User: How does this 67-residue minibinder sit on its target, bacterial ribosomal protein L30E?

Starting design: SLMEAVPSIAIYAVQNFKDHEAGEIAIEGALTLDSYMREGRLSKEDIKVLNSEPFQIALNEYLKKLQ

Target: MNDRILSLLGICKRAGKLITGADTTIDSIRKSKAKLVIFANDFSKSSKKSVQTAADECNVKTLTMNRSKEEIGFALGKICGVMTTEDKGFADKLEQLIENESGGELYDKI

Predicted complex (target, then binder):
Amino acid sequence: MNDRILSLLGICKRAGKLITGADTTIDSIRKSKAKLVIFANDFSKSSKKSVQTAADECNVKTLTMNRSKEEIGFALGKICGVMTTEDKGFADKLEQLIENESGGELYDKI
Amino acid sequence: SLMEAVPSIAIYAVQNFKDHEAGEIAIEGALTLDSYMREGRLSKEDIKVLNSEPFQIALNEYLKKLQ
Repeated sequence: MNDRILSLLGICKRAGKLITGADTTIDSIRKSKAKLVIFANDFSKSSKKSVQTAADECNVKTLTMNRSKEEIGFALGKICGVMTTEDKGFADKLEQLIENESGGELYDKI
Repeated sequence: SLMEAVPSIAIYAVQNFKDHEAGEIAIEGALTLDSYMREGRLSKEDIKVLNSEPFQIALNEYLKKLQ
């Protein structure tokens, strides 16, 4: 089975458009460049809180995908709990795929 | 090879389409091509995406580089 979310993250990384790590993600948010923040489902609570605070303050959307740091690490070549992209095209496609998988249809109808 | 086309098409899409919608269609095309190469199956929607103008432009630019 092909994992379209992890495949797209891999393509995003190869295109040079994927930023990984908490400190680098916060920097992108604070510079108003981050278009979407994505968490692993097992990202640490303390680091997630720091990133979420920055995202909330700067009005940047965050999503949690149902993948662990290890699963993401296998796809990206390093363990990763949080990432962002500054490219609107990648961000919108990632958002679509993640929301559709997590029951975004129901969420969008409410 | 077509496997090397996937990242090149995605890179072209993010660098060259100012229209957000065209860029997104080209990225979906790259993802569709990647899935086809792994699984060997195409849906009707996949064929539509692969025939789309944004994807065809990005694909043709990659093919020019091979020449």

Reply: Two binder helices cover a largely nonpolar patch. From helix 1, Val6, Pro7, Ala10, Ile11 and Val14 meet a surface including target Ile11, Arg14, Ala15 and Phe90. Helix 2 adds His20, Ile27 and Leu31, while its Glu28 forms salt bridges with target Arg4 and Lys93. All structures and binding outcomes here are computed, not measured.

User: What does L31K do?

Reply: Binder Leu31 rests against target Ser7, Leu8 and Ile11. Lysine is predicted to impair binding severely. No reliable pose emerges, probably because burying a charge among these side chains is costly.

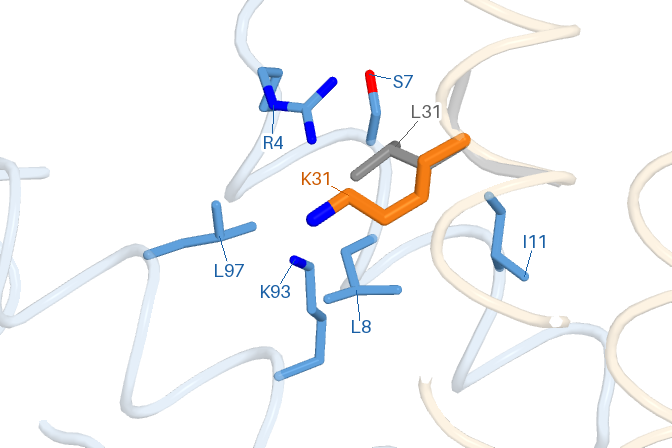
L31K is overlaid on the earlier pose near target Ser7, Leu8 and Ile11, with the old side chain gray, the new orange and target residues blue. These views use one predicted model apiece and draw its polar contacts as dashes; the description keeps to bonds found in a majority of the models.

User: And D34Y?

Reply: Asp34, on binder helix 2, grazes target Ser7. Predicted binding is reduced. The placement becomes uncertain; the ring may be too bulky, or the acid may be missed near target Arg14.

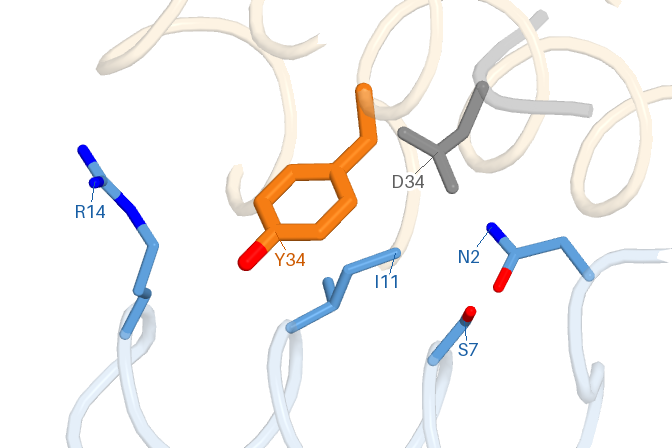
D34Y is shown with target Asn2, Ser7, Ile11 and Arg14.

User: What about A10Q/E24R?

Reply: Binder Ala10 lies against target Phe90, while Glu24 skims target Asp92, Lys93 and Gln96. Predicted binding is greatly reduced, with no dependable pose. Glutamine could crowd Phe90, or arginine could repel Lys93.

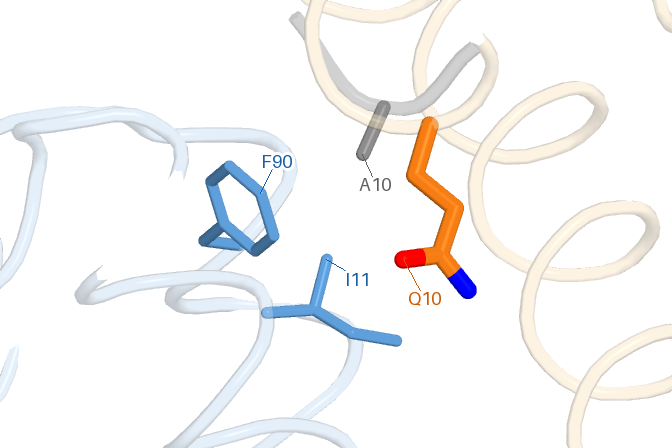
A10Q is overlaid on the earlier pose beside target Ile11 and Phe90.

User: L31K/D34M?

Reply: Both original residues face the target helix bearing Ser7. The pair is predicted to impair binding severely. The binder has no clear placement, and the lysine, damaging alone, could explain that.

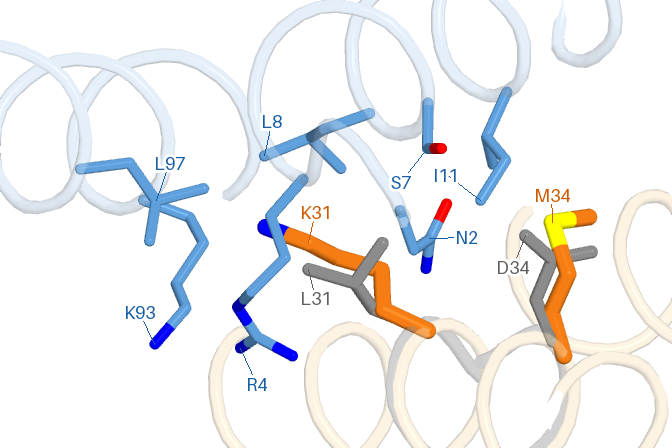
L31K/D34M is overlaid on the earlier pose near target Ser7, Leu8 and Ile11.

User: How does A10S/L31Y fare?

Reply: These binder positions cover target Phe90 and the Leu8 and Ile11 patch, respectively. Predicted binding is sharply reduced. The pose is unresolved, perhaps because both substitutions bring hydroxyls into nonpolar surroundings.

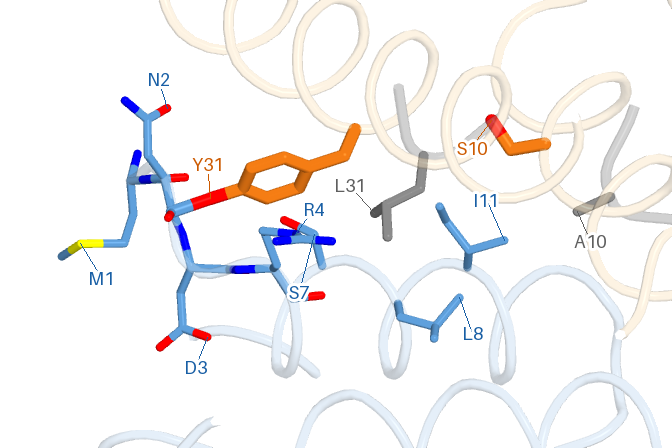
A10S/L31Y is shown with target Arg4, Ser7, Leu8 and Ile11.

User: And I11H/A22E?

Reply: Binder Ile11 touches target Ala15, while Ala22 has no consistent partner. Predicted binding is essentially unchanged, so the start remains the running best. Histidine meets target Lys17 and Phe90, apparently an even trade, and binder Glu22 stays unengaged.

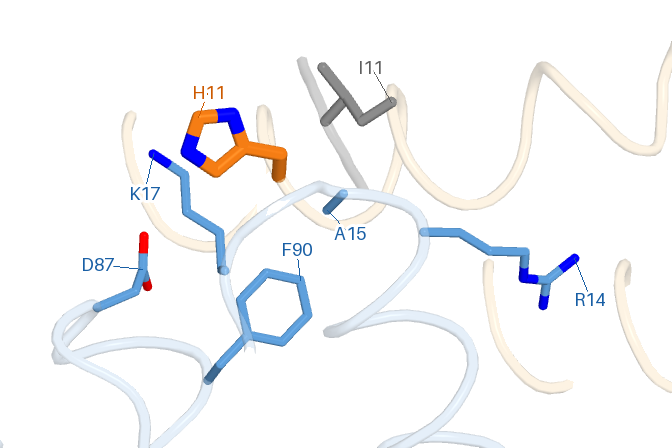
I11H is shown with target Ala15, Lys17 and Phe90.

User: H20S/L31Y?

Reply: Binder His20 leans on target Lys88, and Leu31 on the patch around target Leu8. Predicted binding is greatly reduced, without a trustworthy pose. Suspicion falls on the recurring tyrosine, though neither variant isolates it.

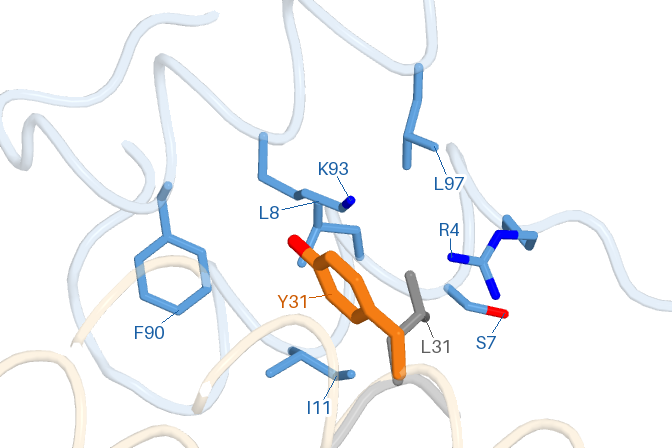
L31Y is overlaid on the earlier pose near target Leu8, Ile11 and Phe90.

User: What about I11H/D34E?

Reply: Binder Ile11 contacts target Ala15, and Asp34 brushes target Ser7. This variant is predicted to impair binding, and its contacts are uncertain. Since histidine is tolerated alongside A22E, the longer acid seems the likelier cause.

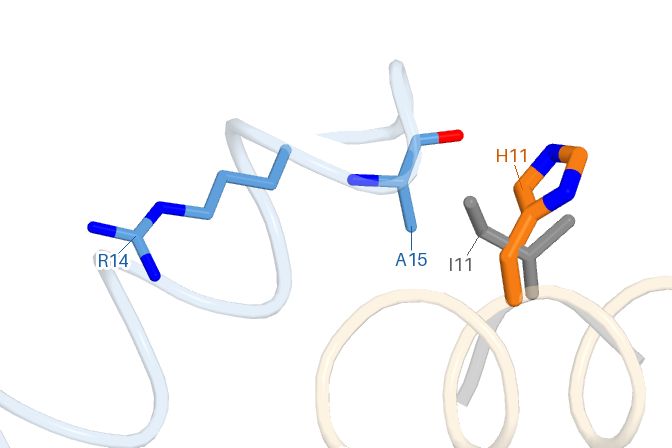
I11H is overlaid on the earlier pose beside target Arg14 and Ala15.

User: And H20K/E24D?

Reply: Binder His20 rests on target Lys88, while Glu24 only skims target Lys93 and its neighbours. Predicted binding is greatly improved, making this the running best. Asp24 forms a salt bridge with Lys93, Lys20 grazes target Gln96, and binder Asp34 settles against target Ile11. The shorter acid may position its charge better, although either substitution could contribute.

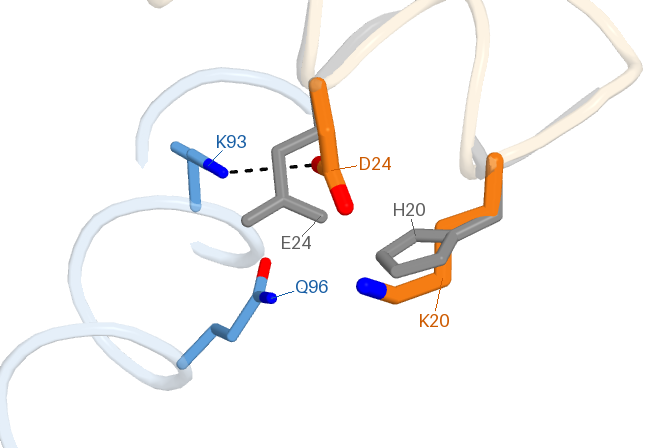
H20K/E24D is shown with target Lys93 and Gln96, the old binder overlaid on the new pose.

User: From there, what does D24N/I27L do?

Reply: Both binder residues engage target Lys93, Asp24 through charge and Ile27 through packing. The pair is predicted to improve binding and is carried forward. Asn24 hydrogen-bonds to that lysine and Leu27 still lies against it, so the salt bridge appears dispensable. Leucine's greater preference for helices may help.

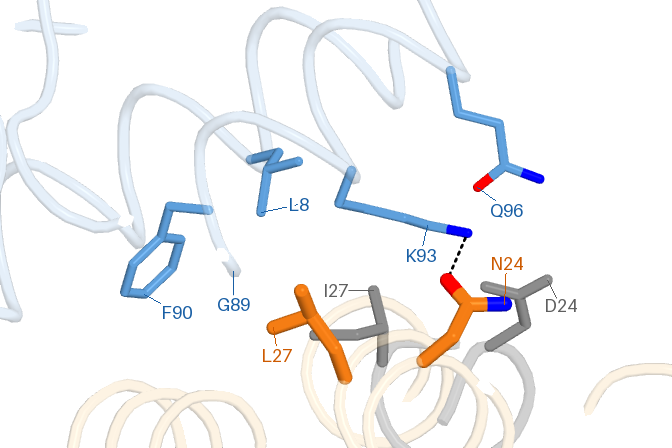
D24N/I27L is shown with target Leu8, Phe90 and Lys93.

User: A30L/D34S?

Reply: Binder Ala30 just reaches target Ile11; Asp34 now rests on that residue and pairs with target Arg14. Predicted binding is sharply reduced, leaving no convincing pose. Leucine may not fit, and serine cannot keep the salt bridge.

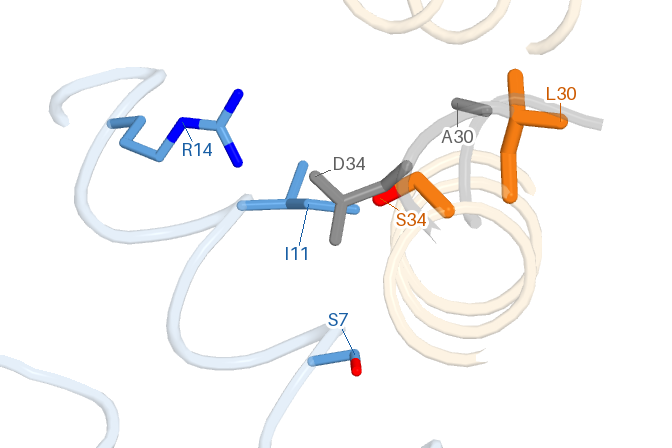
A30L/D34S is overlaid on the earlier pose near target Ser7, Ile11 and Arg14.

User: How about E28Q/S35T?

Reply: Binder Glu28 bridges target Arg4 and Lys93, and Ser35 hydrogen-bonds to target Asn2. These substitutions are predicted to impair binding severely. Gln28 keeps only a hydrogen bond to Arg4, and Thr35 scarcely reaches Asn2. Losing the charge between two basic residues plausibly matters, but the effects are not separated.

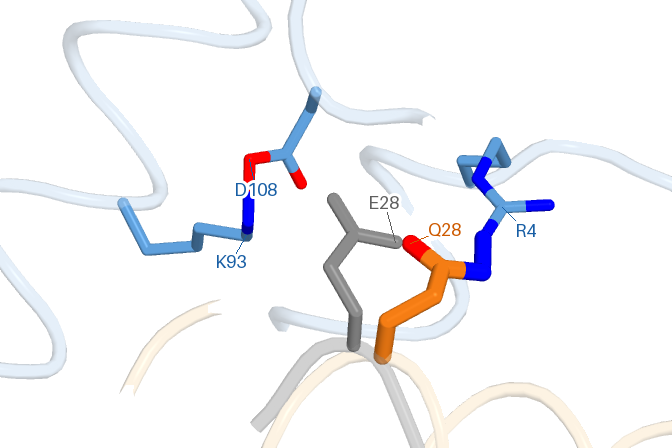
E28Q is shown with target Arg4, Lys93 and Asp108.

User: And I11E/N24E?

Reply: Binder Ile11 touches target Ala15, and Asn24 hydrogen-bonds to target Lys93. Predicted binding is reduced. Glu11 gains a salt bridge with target Lys17, but Glu24 finds no steady partner, suggesting that position 24 suits a shorter side chain.

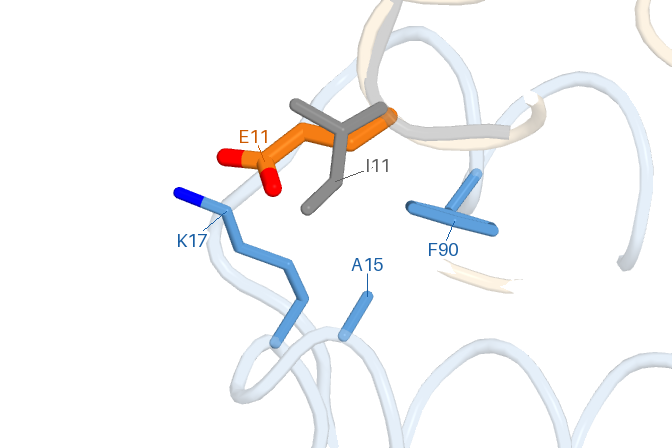
I11E is shown with target Ala15, Lys17 and Phe90.

User: L27W/R38L?

Reply: Binder Leu27 lies along target Lys93, and Arg38 hydrogen-bonds to target Ser7. Predicted binding is greatly reduced, and the arrangement is uncertain. Tryptophan may overfill its space, while leucine cannot supply arginine's hydrogen bond.

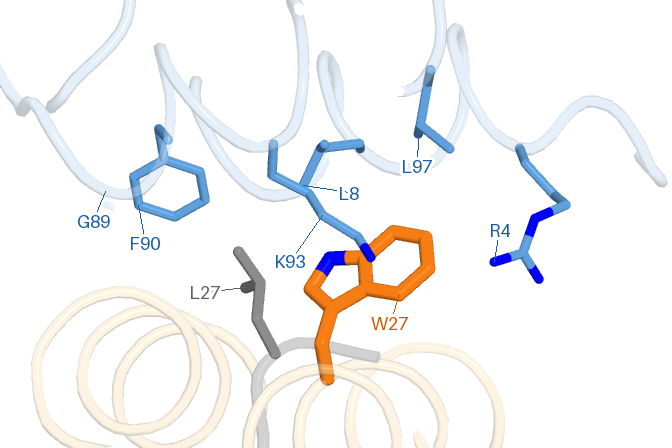
L27W is shown with target Leu8, Phe90 and Lys93.

User: What does V14I do?

Reply: Val14, on binder helix 1, nestles against target Asp87, Gly89 and Phe90. This substitution is predicted to impair binding severely. Ile14 keeps Gly89 and Phe90 but loses Asp87, and binder Leu31 loses target Ile11. One extra carbon in a tight spot may shift the whole binder.

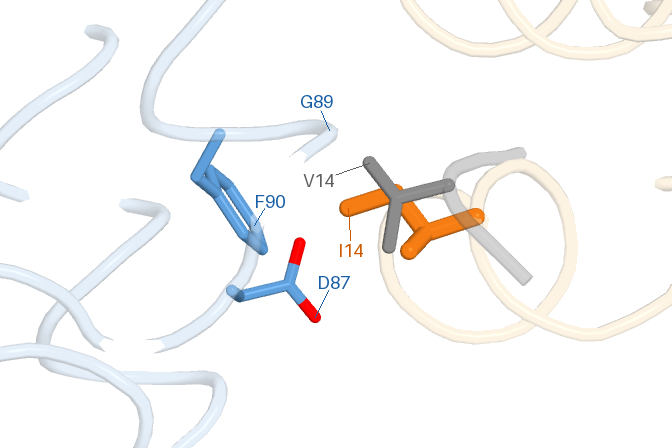
V14I is shown with target Asp87, Gly89 and Phe90.

User: And A30D?

Reply: Binder Ala30 lightly touches target Ile11. Predicted binding is sharply reduced. No pose is credible, possibly because a carboxylate sits poorly beside the nonpolar patch.

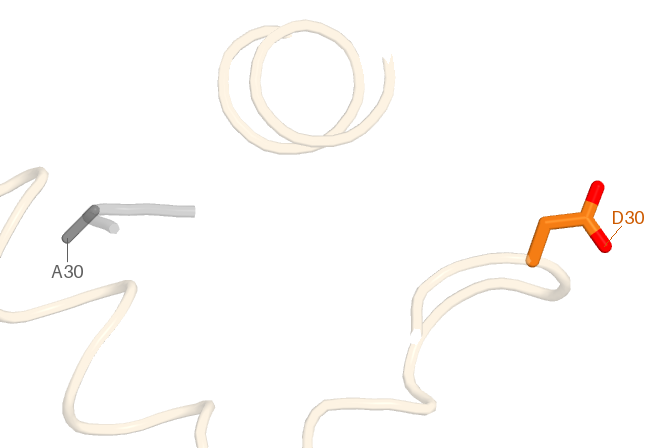
A30D is overlaid on the earlier pose, with no target residue near enough to draw.

User: Q15N?

Reply: Gln15, on binder helix 1, brushes target Lys17 and Asp87. Asparagine is predicted to improve binding and joins the running best. It hydrogen-bonds to Asp87 and the backbone of target Gly89, so the shorter amide seems better placed. Binder Ile11 gains target Phe90 and binder Leu27 gains target Leu8, though Glu28 loses its bridge to target Lys93.

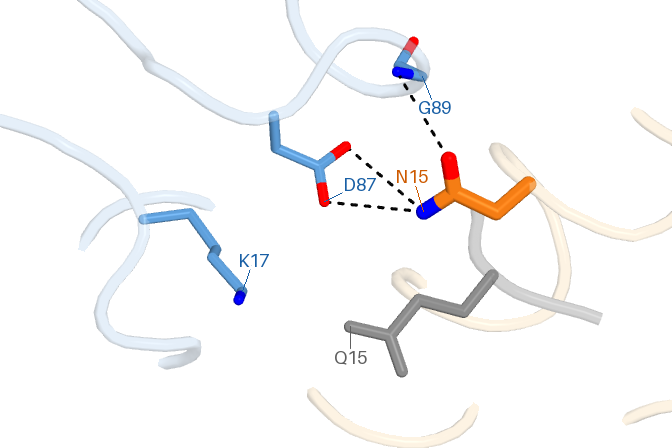
Q15N is shown with target Lys17, Asp87 and Gly89.

User: What about I11A/L31F?

Reply: Binder Ile11 now contacts target Ala15 and Phe90, while Leu31 meets target Ser7 and Ile11. Predicted binding is improved, and both substitutions stay. Ala11 retains Phe90, and Phe31 spreads across target Arg4, Ser7, Leu8 and Ile11. That broader coverage may outweigh two losses: binder Asp34's packing against target Ile11, and binder Glu39's hydrogen bond to the target Met1 backbone. Neither substitution can be credited alone.

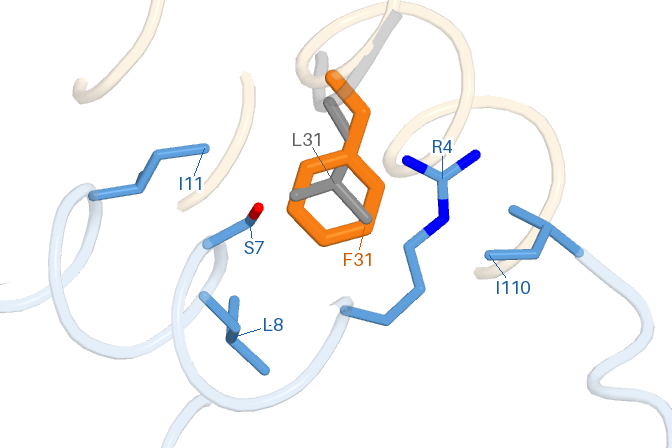
L31F is shown with target Arg4, Ser7, Leu8 and Ile11.

User: And M3Y?

Reply: Met3, on binder helix 1, grazes target Arg14. Predicted binding is about the same, so methionine stays. Tyrosine lies against Arg14 and hydrogen-bonds to it through the binder backbone; these contacts do not explain the lack of gain.

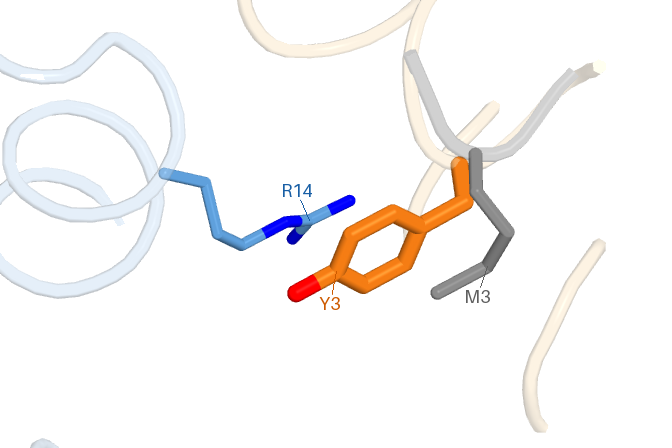
M3Y is shown with target Arg14.

User: Which design is best overall?

Reply: It carries I11A/Q15N/H20K/E24N/I27L/L31F relative to the start. Its predicted binding is greatly improved, and its interface is modelled with confidence.

Final design: SLMEAVPSIAAYAVNNFKDKEAGNIALEGAFTLDSYMREGRLSKEDIKVLNSEPFQIALNEYLKKLQ

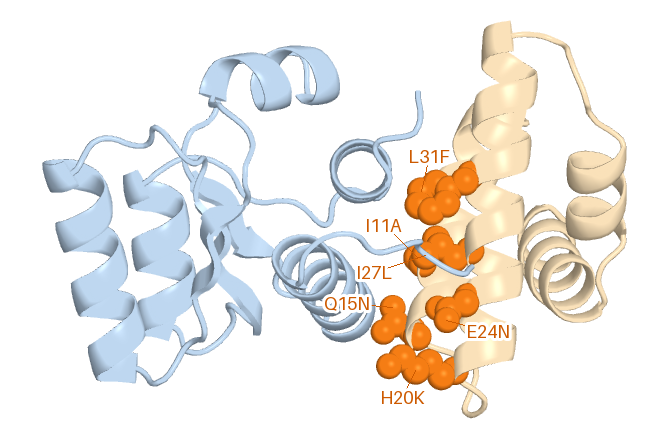
The final complex shows the target in pale blue and the binder in pale orange, with side chains that differ from the start as orange spheres.

User: What does this target want from a binder?

Reply: The predictions favor a closely fitted nonpolar centre. Small binder residues, Ala10, Ala11 and Val14, cover target Phe90. Val6, Leu27 and Phe31 cover the patch around target Leu8 and Ile11, with Pro7 against target Arg14 and Ala15.

Around that centre, they favor short polar side chains: binder Asn15 for target Asp87 and Gly89, and asparagine or aspartate at 24 for target Lys93. Two binder acids, Glu28 and Asp34, pair with target Arg4 and Arg14, respectively.

Single substitutions in the binder argue against lysine at 31, aspartate at 30, isoleucine at 14 and tyrosine at 34. Paired ones suggest, less firmly, avoiding tyrosine at 31, tryptophan at 27, larger residues at 10 or 30, long side chains at 24, and removal of the charge at 28.